User: What is the target, and where does the binder sit?

Advisor: It is FliW, a flagellar assembly factor from Actinomycetes. The binder, a nanobody, sits where hydrophobic strand residues meet several loops.

User: Here are the starting sequences.

Target: MSAATPETADVPVTEPAAVLTFLDPPPGLGHLDRFALTPIDGAGQLFTLRSVDSPETRLFLLDPEPFFPDYHPHLAAETLSRLGLDTAEQQPATVLVVVHPATEDHPHTANLLAPVVINPATAMAVQTLLEGDDWPLRAPLNAA

Nanobody: EVQLVESGGGLVQAGGSLRLSCVASGIKSMTGFMAWYRQPPGNERDWVATILGSYITYADSVKGRFTVSRDNAKNTLYLQMNSLEPEDTATYYCWDIFRDIWGQGTLVTVSS

Co-folded model of the target and the binder:
Amino acid sequence: MSAATPETADVPVTEPAAVLTFLDPPPGLGHLDRFALTPIDGAGQLFTLRSVDSPETRLFLLDPEPFFPDYHPHLAAETLSRLGLDTAEQQPATVLVVVHPATEDHPHTANLLAPVVINPATAMAVQTLLEGDDWPLRAPLNAA
Amino acid sequence: EVQLVESGGGLVQAGGSLRLSCVASGIKSMTGFMAWYRQPPGNERDWVATILGSYITYADSVKGRFTVSRDNAKNTLYLQMNSLEPEDTATYYCWDIFRDIWGQGTLVTVSS
Repeated sequence: MSAATPETADVPVTEPAAVLTFLDPPPGLGHLDRFALTPIDGAGQLFTLRSVDSPETRLFLLDPEPFFPDYHPHLAAETLSRLGLDTAEQQPATVLVVVHPATEDHPHTANLLAPVVINPATAMAVQTLLEGDDWPLRAPLNAA
Repeated sequence: EVQLVESGGGLVQAGGSLRLSCVASGIKSMTGFMAWYRQPPGNERDWVATILGSYITYADSVKGRFTVSRDNAKNTLYLQMNSLEPEDTATYYCWDIFRDIWGQGTLVTVSS
């Protein structure tokens, strides 16, 4: 036996938590607007976000709460309206942040400036750039 | 080439303990974002534990019985398994999350 977990041993037949439809393709990802969001852990902190149409395109998303408990970004009313989250009876938006994996030169970081905002009822999503200087593009996750 | 190799599996009686090792080669150090999964015979691969730096989470079924730790000098991730039950029988895998590299697995069989 040469390869243990290759193409046929996809044993977490892990169903994605959602297939997200982005209102606009995320910056830098061209025309791709449909992504499978799949939890990596059962506690729901870390996810892969993988393009349905181009599966080699993959990002990591993180629930920021355990790492940045003060992260409560103000989402623009237009963003909420586009997502269908502008009524009092809607569930709160799900907010996840992109993780930039560490290199030899820097630690893992989270993009707190441009969260991915999701309507959990519809799976519509957008990556939105927050206004102002409150949140960094590269917040360290792990200082060593 | 980066590789992960699990070891330490075997046959153990219920109530017993095992320590699994996951050794990384081809890199200077693990990134600290790793996971343990297990695949019971004939079933899907189940999440066991995740390490994200110092933040460690466990599946409810193993919480209090299993402990994850690291030895960065040896590029090794450990899974200490105590109070083993027959339901813990599975092939155990480590995963380097950001490199998307899985080990080949080590079989744990817990006999009643």

How should I read the results?

Advisor: Every structure and binding outcome here is a computed prediction, not a measurement. Numbering runs sequentially along each chain, with no antibody scheme. Mutations are always in the nanobody, and each round is compared with the working design, the best so far.

User: How does L52V+Y55S, in CDR2, affect binding strength?

Advisor: Predicted binding strength decreases. Val52 keeps leucine's contacts with target Leu46 and Phe67. Tyr55 lies against target Gln45, Pro66 and Phe67, whereas little Ser55 reaches only Phe67, and the pose shifts. Lost hydrophobic surface may be the cost, though either mutation could be responsible.

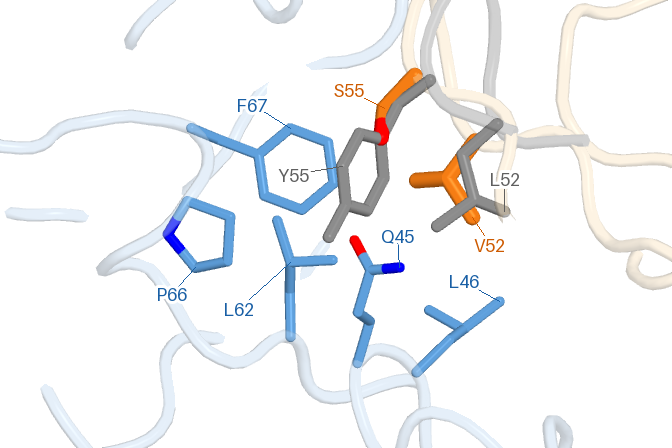
L52V+Y55S near target Gln45, Leu46, Pro66 and Phe67, with old side chains gray, new ones orange and target residues blue. Only one of the repeated predictions is pictured each time, with dashes for its possible hydrogen bonds; a bond that most other predictions lack is treated as absent in the text.

User: Could L52V alone weaken the interaction?

Advisor: Yes, it likely weakens it. This time Val52 retains target Phe67 but loses Leu46, and the nanobody shifts. Valine is one carbon shorter than leucine and probably fills this hydrophobic space less well.

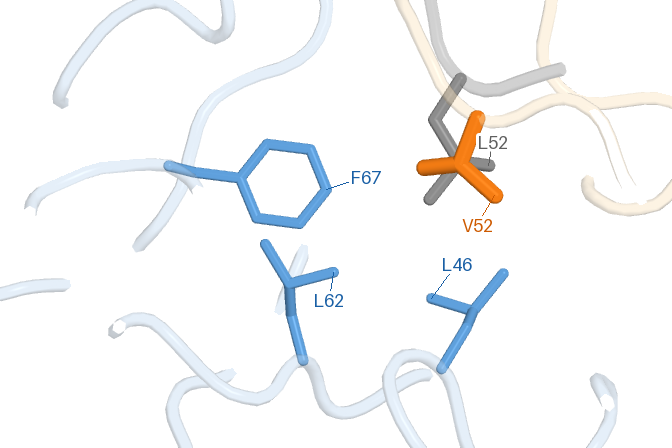
L52V beside target Leu46, Leu62 and Phe67.

User: Describe how S54T+I97T binds compared with the working design.

Advisor: It is predicted to bind more weakly. Ser54 in CDR2 only grazes target Asn142, while Ile97 in CDR3 nestles against target Ile40 and Leu46. The variant has no reliable modelled placement, so its contacts are unknown. A hydroxyl may suit those greasy neighbors poorly, but I97T is not tested alone.

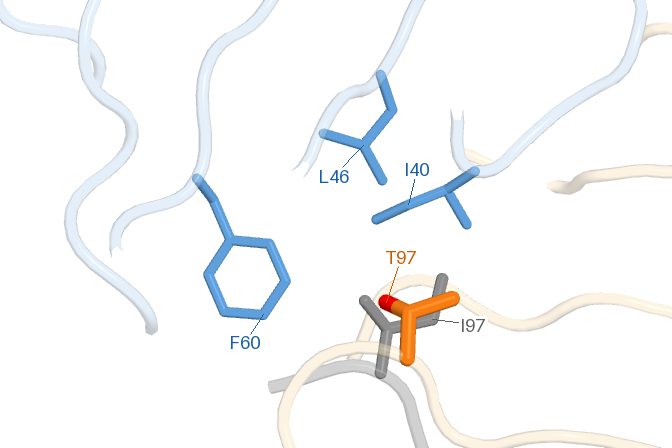
I97T beside target Ile40, Leu46 and Phe60.

User: Does I97V bind less well?

Advisor: Yes, the prediction is weaker binding, again without a trustworthy pose. Valine stays hydrophobic but has one carbon fewer, which suggests that isoleucine's full reach toward target Ile40 and Leu46 matters.

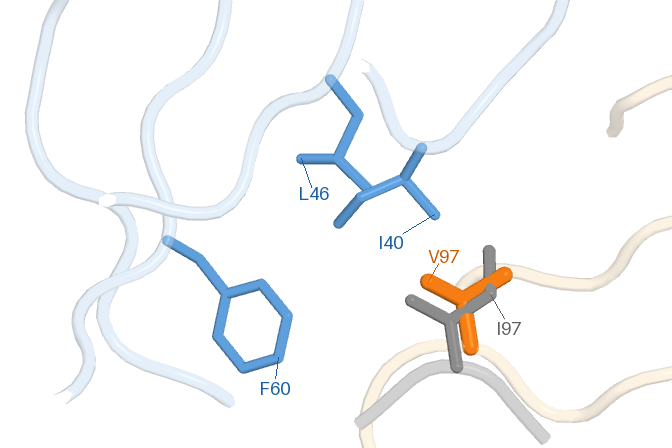
I97V beside target Ile40, Leu46 and Phe60.

User: Is the nanobody a worse binder after T31S, in CDR1?

Advisor: No, it should bind about the same. The backbone hydrogen bond from Thr31 to target His108 gives way to a glancing contact, while the pose shifts and nanobody Trp95 meets target Val11. That bond seems dispensable or compensated for. The starting sequence remains the working design.

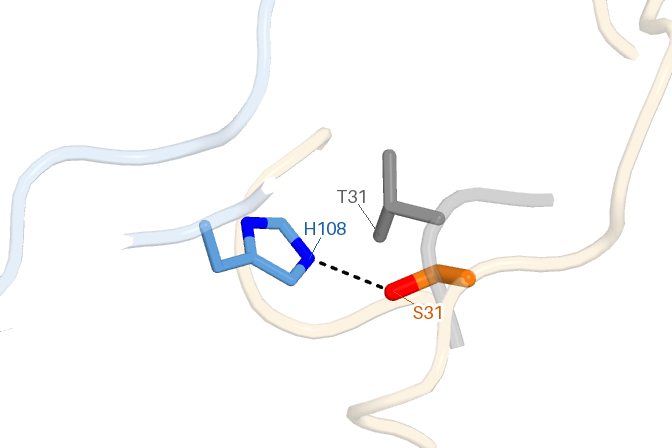
T31S beside target His108.

User: What is the impact of T31H+I97V?

Advisor: Predicted binding strength drops sharply. The pair repeats the shortening beside target Ile40 and Leu46 and adds a bulky ring near target His108. Since I97V alone costs less, histidine probably adds harm, but the pose is too uncertain to show how.

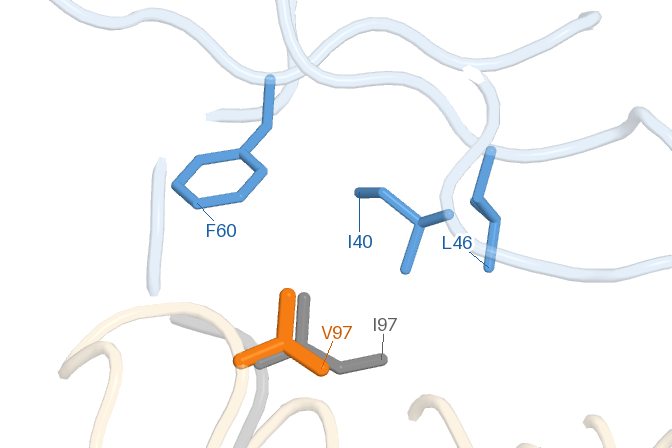
I97V, from T31H+I97V, beside target Ile40, Leu46 and Phe60.

User: Could G53I, in CDR2, weaken the interaction?

Advisor: Unlikely; it is expected to strengthen it. Gly53 has no side chain and just brushes target Asn142. Isoleucine reaches the ring of target Phe67, plausibly burying more hydrophobic surface. G53I joins the working design.

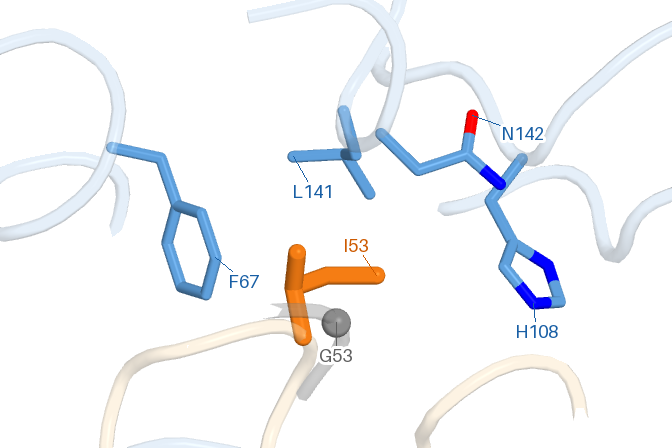
G53I among target Phe67, His108, Leu141 and Asn142.

User: How does T50D+Y55V, also in CDR2, compare?

Advisor: It is predicted to bind more tightly. Like Thr50, Asp50 rests against target Asp41, now bringing like charges together, but it adds hydrogen bonds to the backbone of target Gly42 and Ala43. Backbone NH groups are good partners for a carboxylate and may outweigh the repulsion. Val55 touches target Pro66 and Phe67, giving up tyrosine's contact with Gln45.

The pose shifts, and nanobody Phe98 gains target Leu46. Nanobody Tyr37 loses its hydrogen bond to target Ile40, while Leu52 and Ile53 leave target Leu46 and Phe67, respectively. The gain belongs to the pair, and both mutations are carried forward.

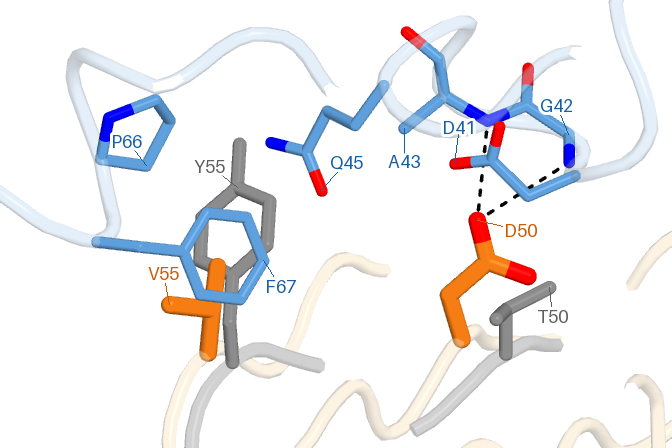
T50D+Y55V near target Asp41, Gly42, Ala43, Gln45, Pro66 and Phe67.

User: Does G32P, in CDR1, bind less well?

Advisor: Yes, much less well in the prediction. Proline makes fuller contact with target His108 than glycine does, and the pose shifts. That contact does not explain the loss; perhaps the loop needs a backbone shape that proline's ring forbids.

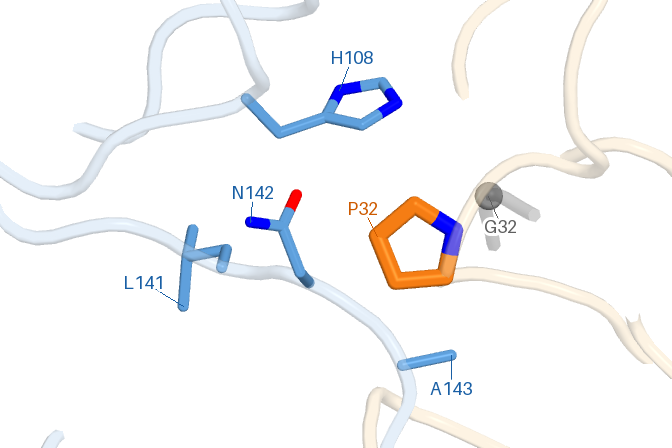
G32P near target His108, Leu141, Asn142 and Ala143.

User: Is it a worse binder after D50K?

Advisor: Yes, it is predicted to be far worse, with no dependable pose. Lysine's charge complements target Asp41 on paper, but its long side chain cannot accept aspartate's hydrogen bonds from the target Gly42 and Ala43 backbone. Local fit appears to matter more than charge pairing.

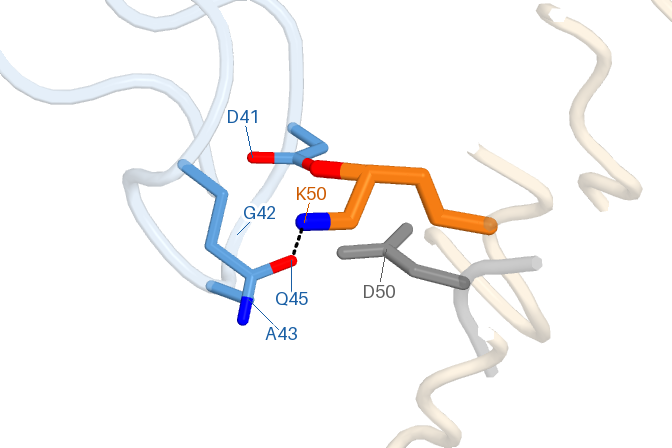
D50K near target Asp41, Gly42, Ala43 and Gln45.

User: What does K28N+F98N do to binding strength?

Advisor: Predicted strength falls steeply. In CDR1, Asn28 loses lysine's salt bridge to target Glu104. In CDR3, Phe98 contacts target Leu46, Phe60, Val99, Pro101 and His108, whereas Asn98 merely skims Phe60 and Pro101. Nanobody Phe33 trades target His108 for Val99. A small polar group seems ill suited to this mostly hydrophobic pocket, though both losses may contribute.

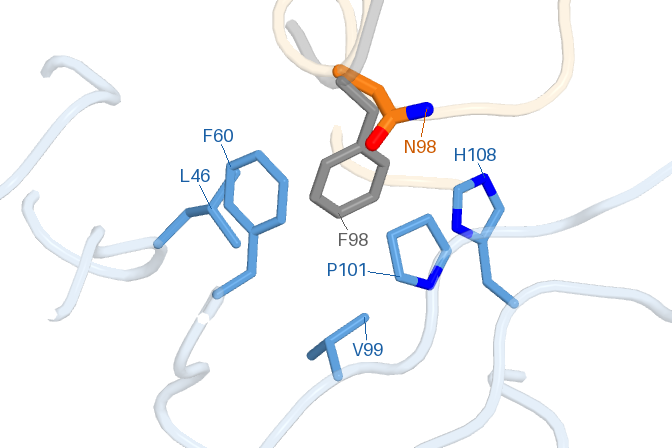
F98N among target Leu46, Phe60, Val99, Pro101 and His108.

User: Could F98Y weaken the interaction?

Advisor: Yes, it likely weakens it greatly. Tyr98 keeps target Phe60 and Pro101 but loses Leu46, Val99 and His108. Nanobody Phe33 and Leu52 pick up target Val99 and Leu46, respectively, without rescuing it. The added hydroxyl may be too bulky or too polar for the pocket.

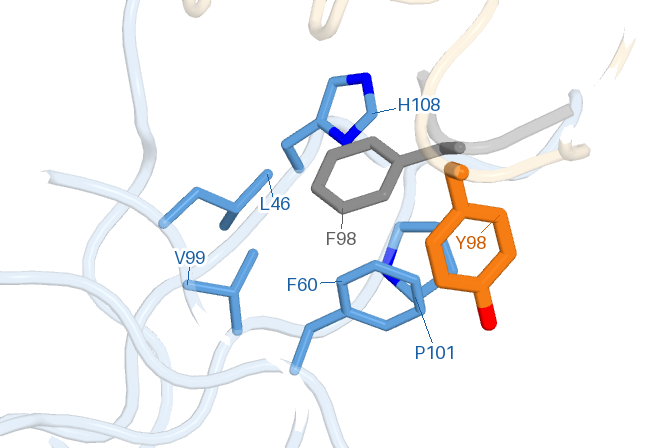
F98Y among target Leu46, Phe60, Val99, Pro101 and His108.

User: Describe how K28Y+D100L compares with the working design.

Advisor: Its modelled binding is weaker. Tyr28 gives up the salt bridge to target Glu104 and finds no stable partner. In CDR3, Leu100 reaches target Ala9, where aspartate has no lasting contact, but nanobody Trp95 leaves target Ile40. The new contact apparently cannot offset the losses.

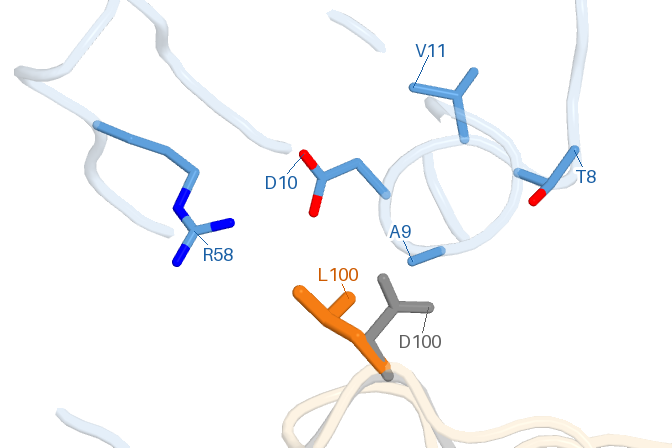
D100L near target Thr8, Ala9, Asp10, Val11 and Arg58.

User: Does V55P+F98W bind less well?

Advisor: Yes, far less well by prediction. Pro55 loses valine's hold on target Pro66 and Phe67. Trp98 makes a backbone hydrogen bond to target Arg58 and keeps Phe60 and Pro101, but loses Leu46, Val99 and His108. As the pose shifts, nanobody Phe33 gains target Val99 and Pro101, while Asp50 loses its bond to target Ala43 and Leu52 leaves target Phe67. An oversized ring, a distorted CDR2 or both could be responsible.

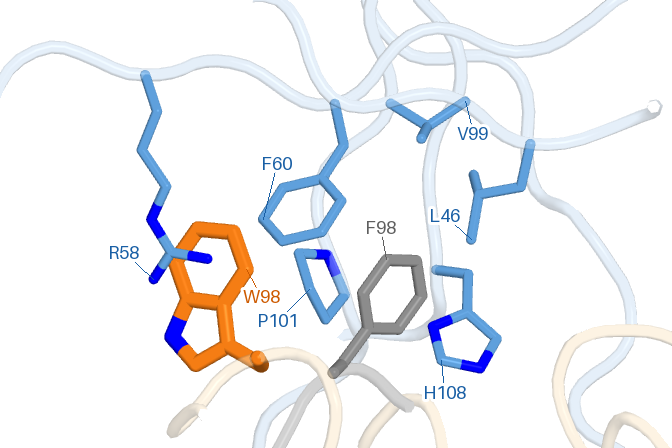
F98W near target Leu46, Arg58, Phe60, Val99, Pro101 and His108.

User: Is it a worse binder after T31P+F98G?

Advisor: Yes, the computed binding is much worse. Pro31 loses threonine's light touch on target His108, and Gly98 retains only a faint contact with target Phe60. The pose shifts and nanobody Trp95 leaves target Ile40. Emptying the pocket is a plausible cause, although proline may also strain CDR1.

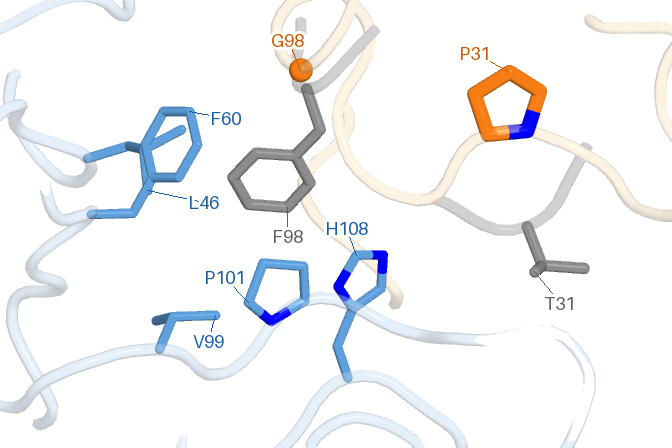
T31P+F98G near target Leu46, Phe60, Val99, Pro101 and His108.

User: What is the impact of T31D+F98M?

Advisor: Predicted binding strength increases. Asp31, like threonine, only brushes target His108. Met98 gives up target Leu46 and His108 but holds Phe60, Pro101 and Val99, the last of which the other replacements at 98 all lose. Its flexible, nonpolar chain may adapt well to the pocket. Nanobody Leu52 gains target Asp41 and Ile53 regains target Phe67, while Trp95 leaves target Ile40. Neither mutation can be credited alone, and both enter the working design.

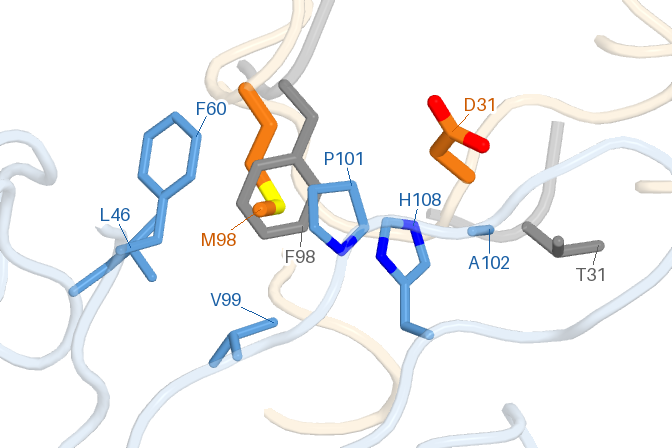
T31D+F98M near target Leu46, Phe60, Val99, Pro101 and His108.

User: Could D31S+D50T weaken the interaction?

Advisor: Yes, it likely does. Ser31 stays in slight contact with target His108. Thr50 removes the like-charge pairing and hydrogen bonds to target Asp41, but loses the bonds to the Gly42 and Ala43 backbone. Nanobody Gly32 and Tyr37 gain hydrogen bonds to target His108 and Ile40, respectively, yet these do not rescue it. This fits a role for Asp50 in gripping the loop, though D31S may contribute.

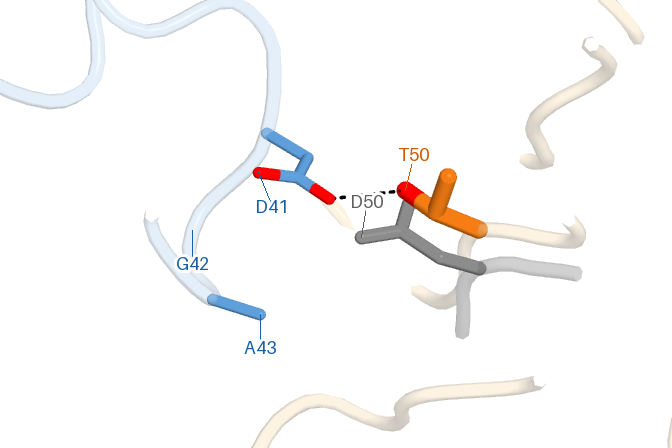
D50T beside target Asp41, Gly42 and Ala43.

User: Which design comes out best overall?

Advisor: The one carrying T31D+T50D+G53I+Y55V+F98M. It is predicted to bind far better than the start, with a confidently modelled interface.

Final sequence: EVQLVESGGGLVQAGGSLRLSCVASGIKSMDGFMAWYRQPPGNERDWVADILISVITYADSVKGRFTVSRDNAKNTLYLQMNSLEPEDTATYYCWDIMRDIWGQGTLVTVSS

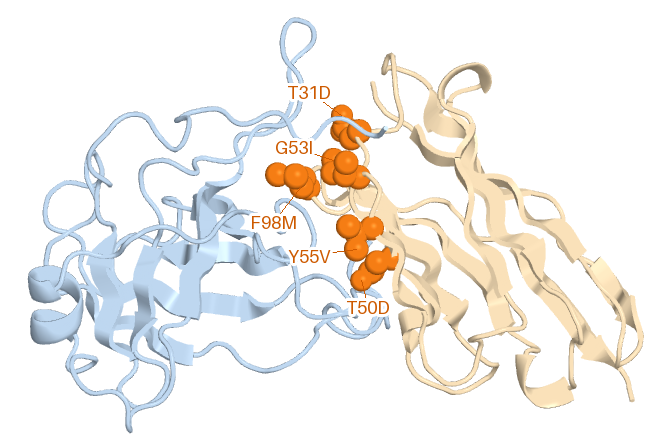
The whole final complex, with the target pale blue, the nanobody pale orange and side chains that differ from the start as orange spheres.

User: What does this target want from a binder?

Advisor: The predictions favor well-fitted hydrophobic side chains around a polar anchor. In CDR3, they favor Ile97 against target Ile40 and Leu46, and a nonpolar residue at 98, methionine or phenylalanine, that reaches target Phe60, Val99 and Pro101. In CDR2, Leu52, Ile53 and Val55 gather around target Phe67, with Ile53 also meeting target His108 and Leu141 through Ala143. The apparent anchor is Asp50, bonded to the backbone of target Gly42 and Ala43 despite the nearby Asp41. Nanobody Phe33 covers target Leu46, Val99 and His108, and framework Tyr37, Trp95 and Trp102 surround target Pro12.

The predictions disfavor valine at 52 or 97, lysine at 50, proline at 32 and tyrosine at 98. Asparagine, glycine or tryptophan at 98, proline at 31 or 55, and replacing Lys28 also look unfavorable, though that evidence comes only from paired mutations.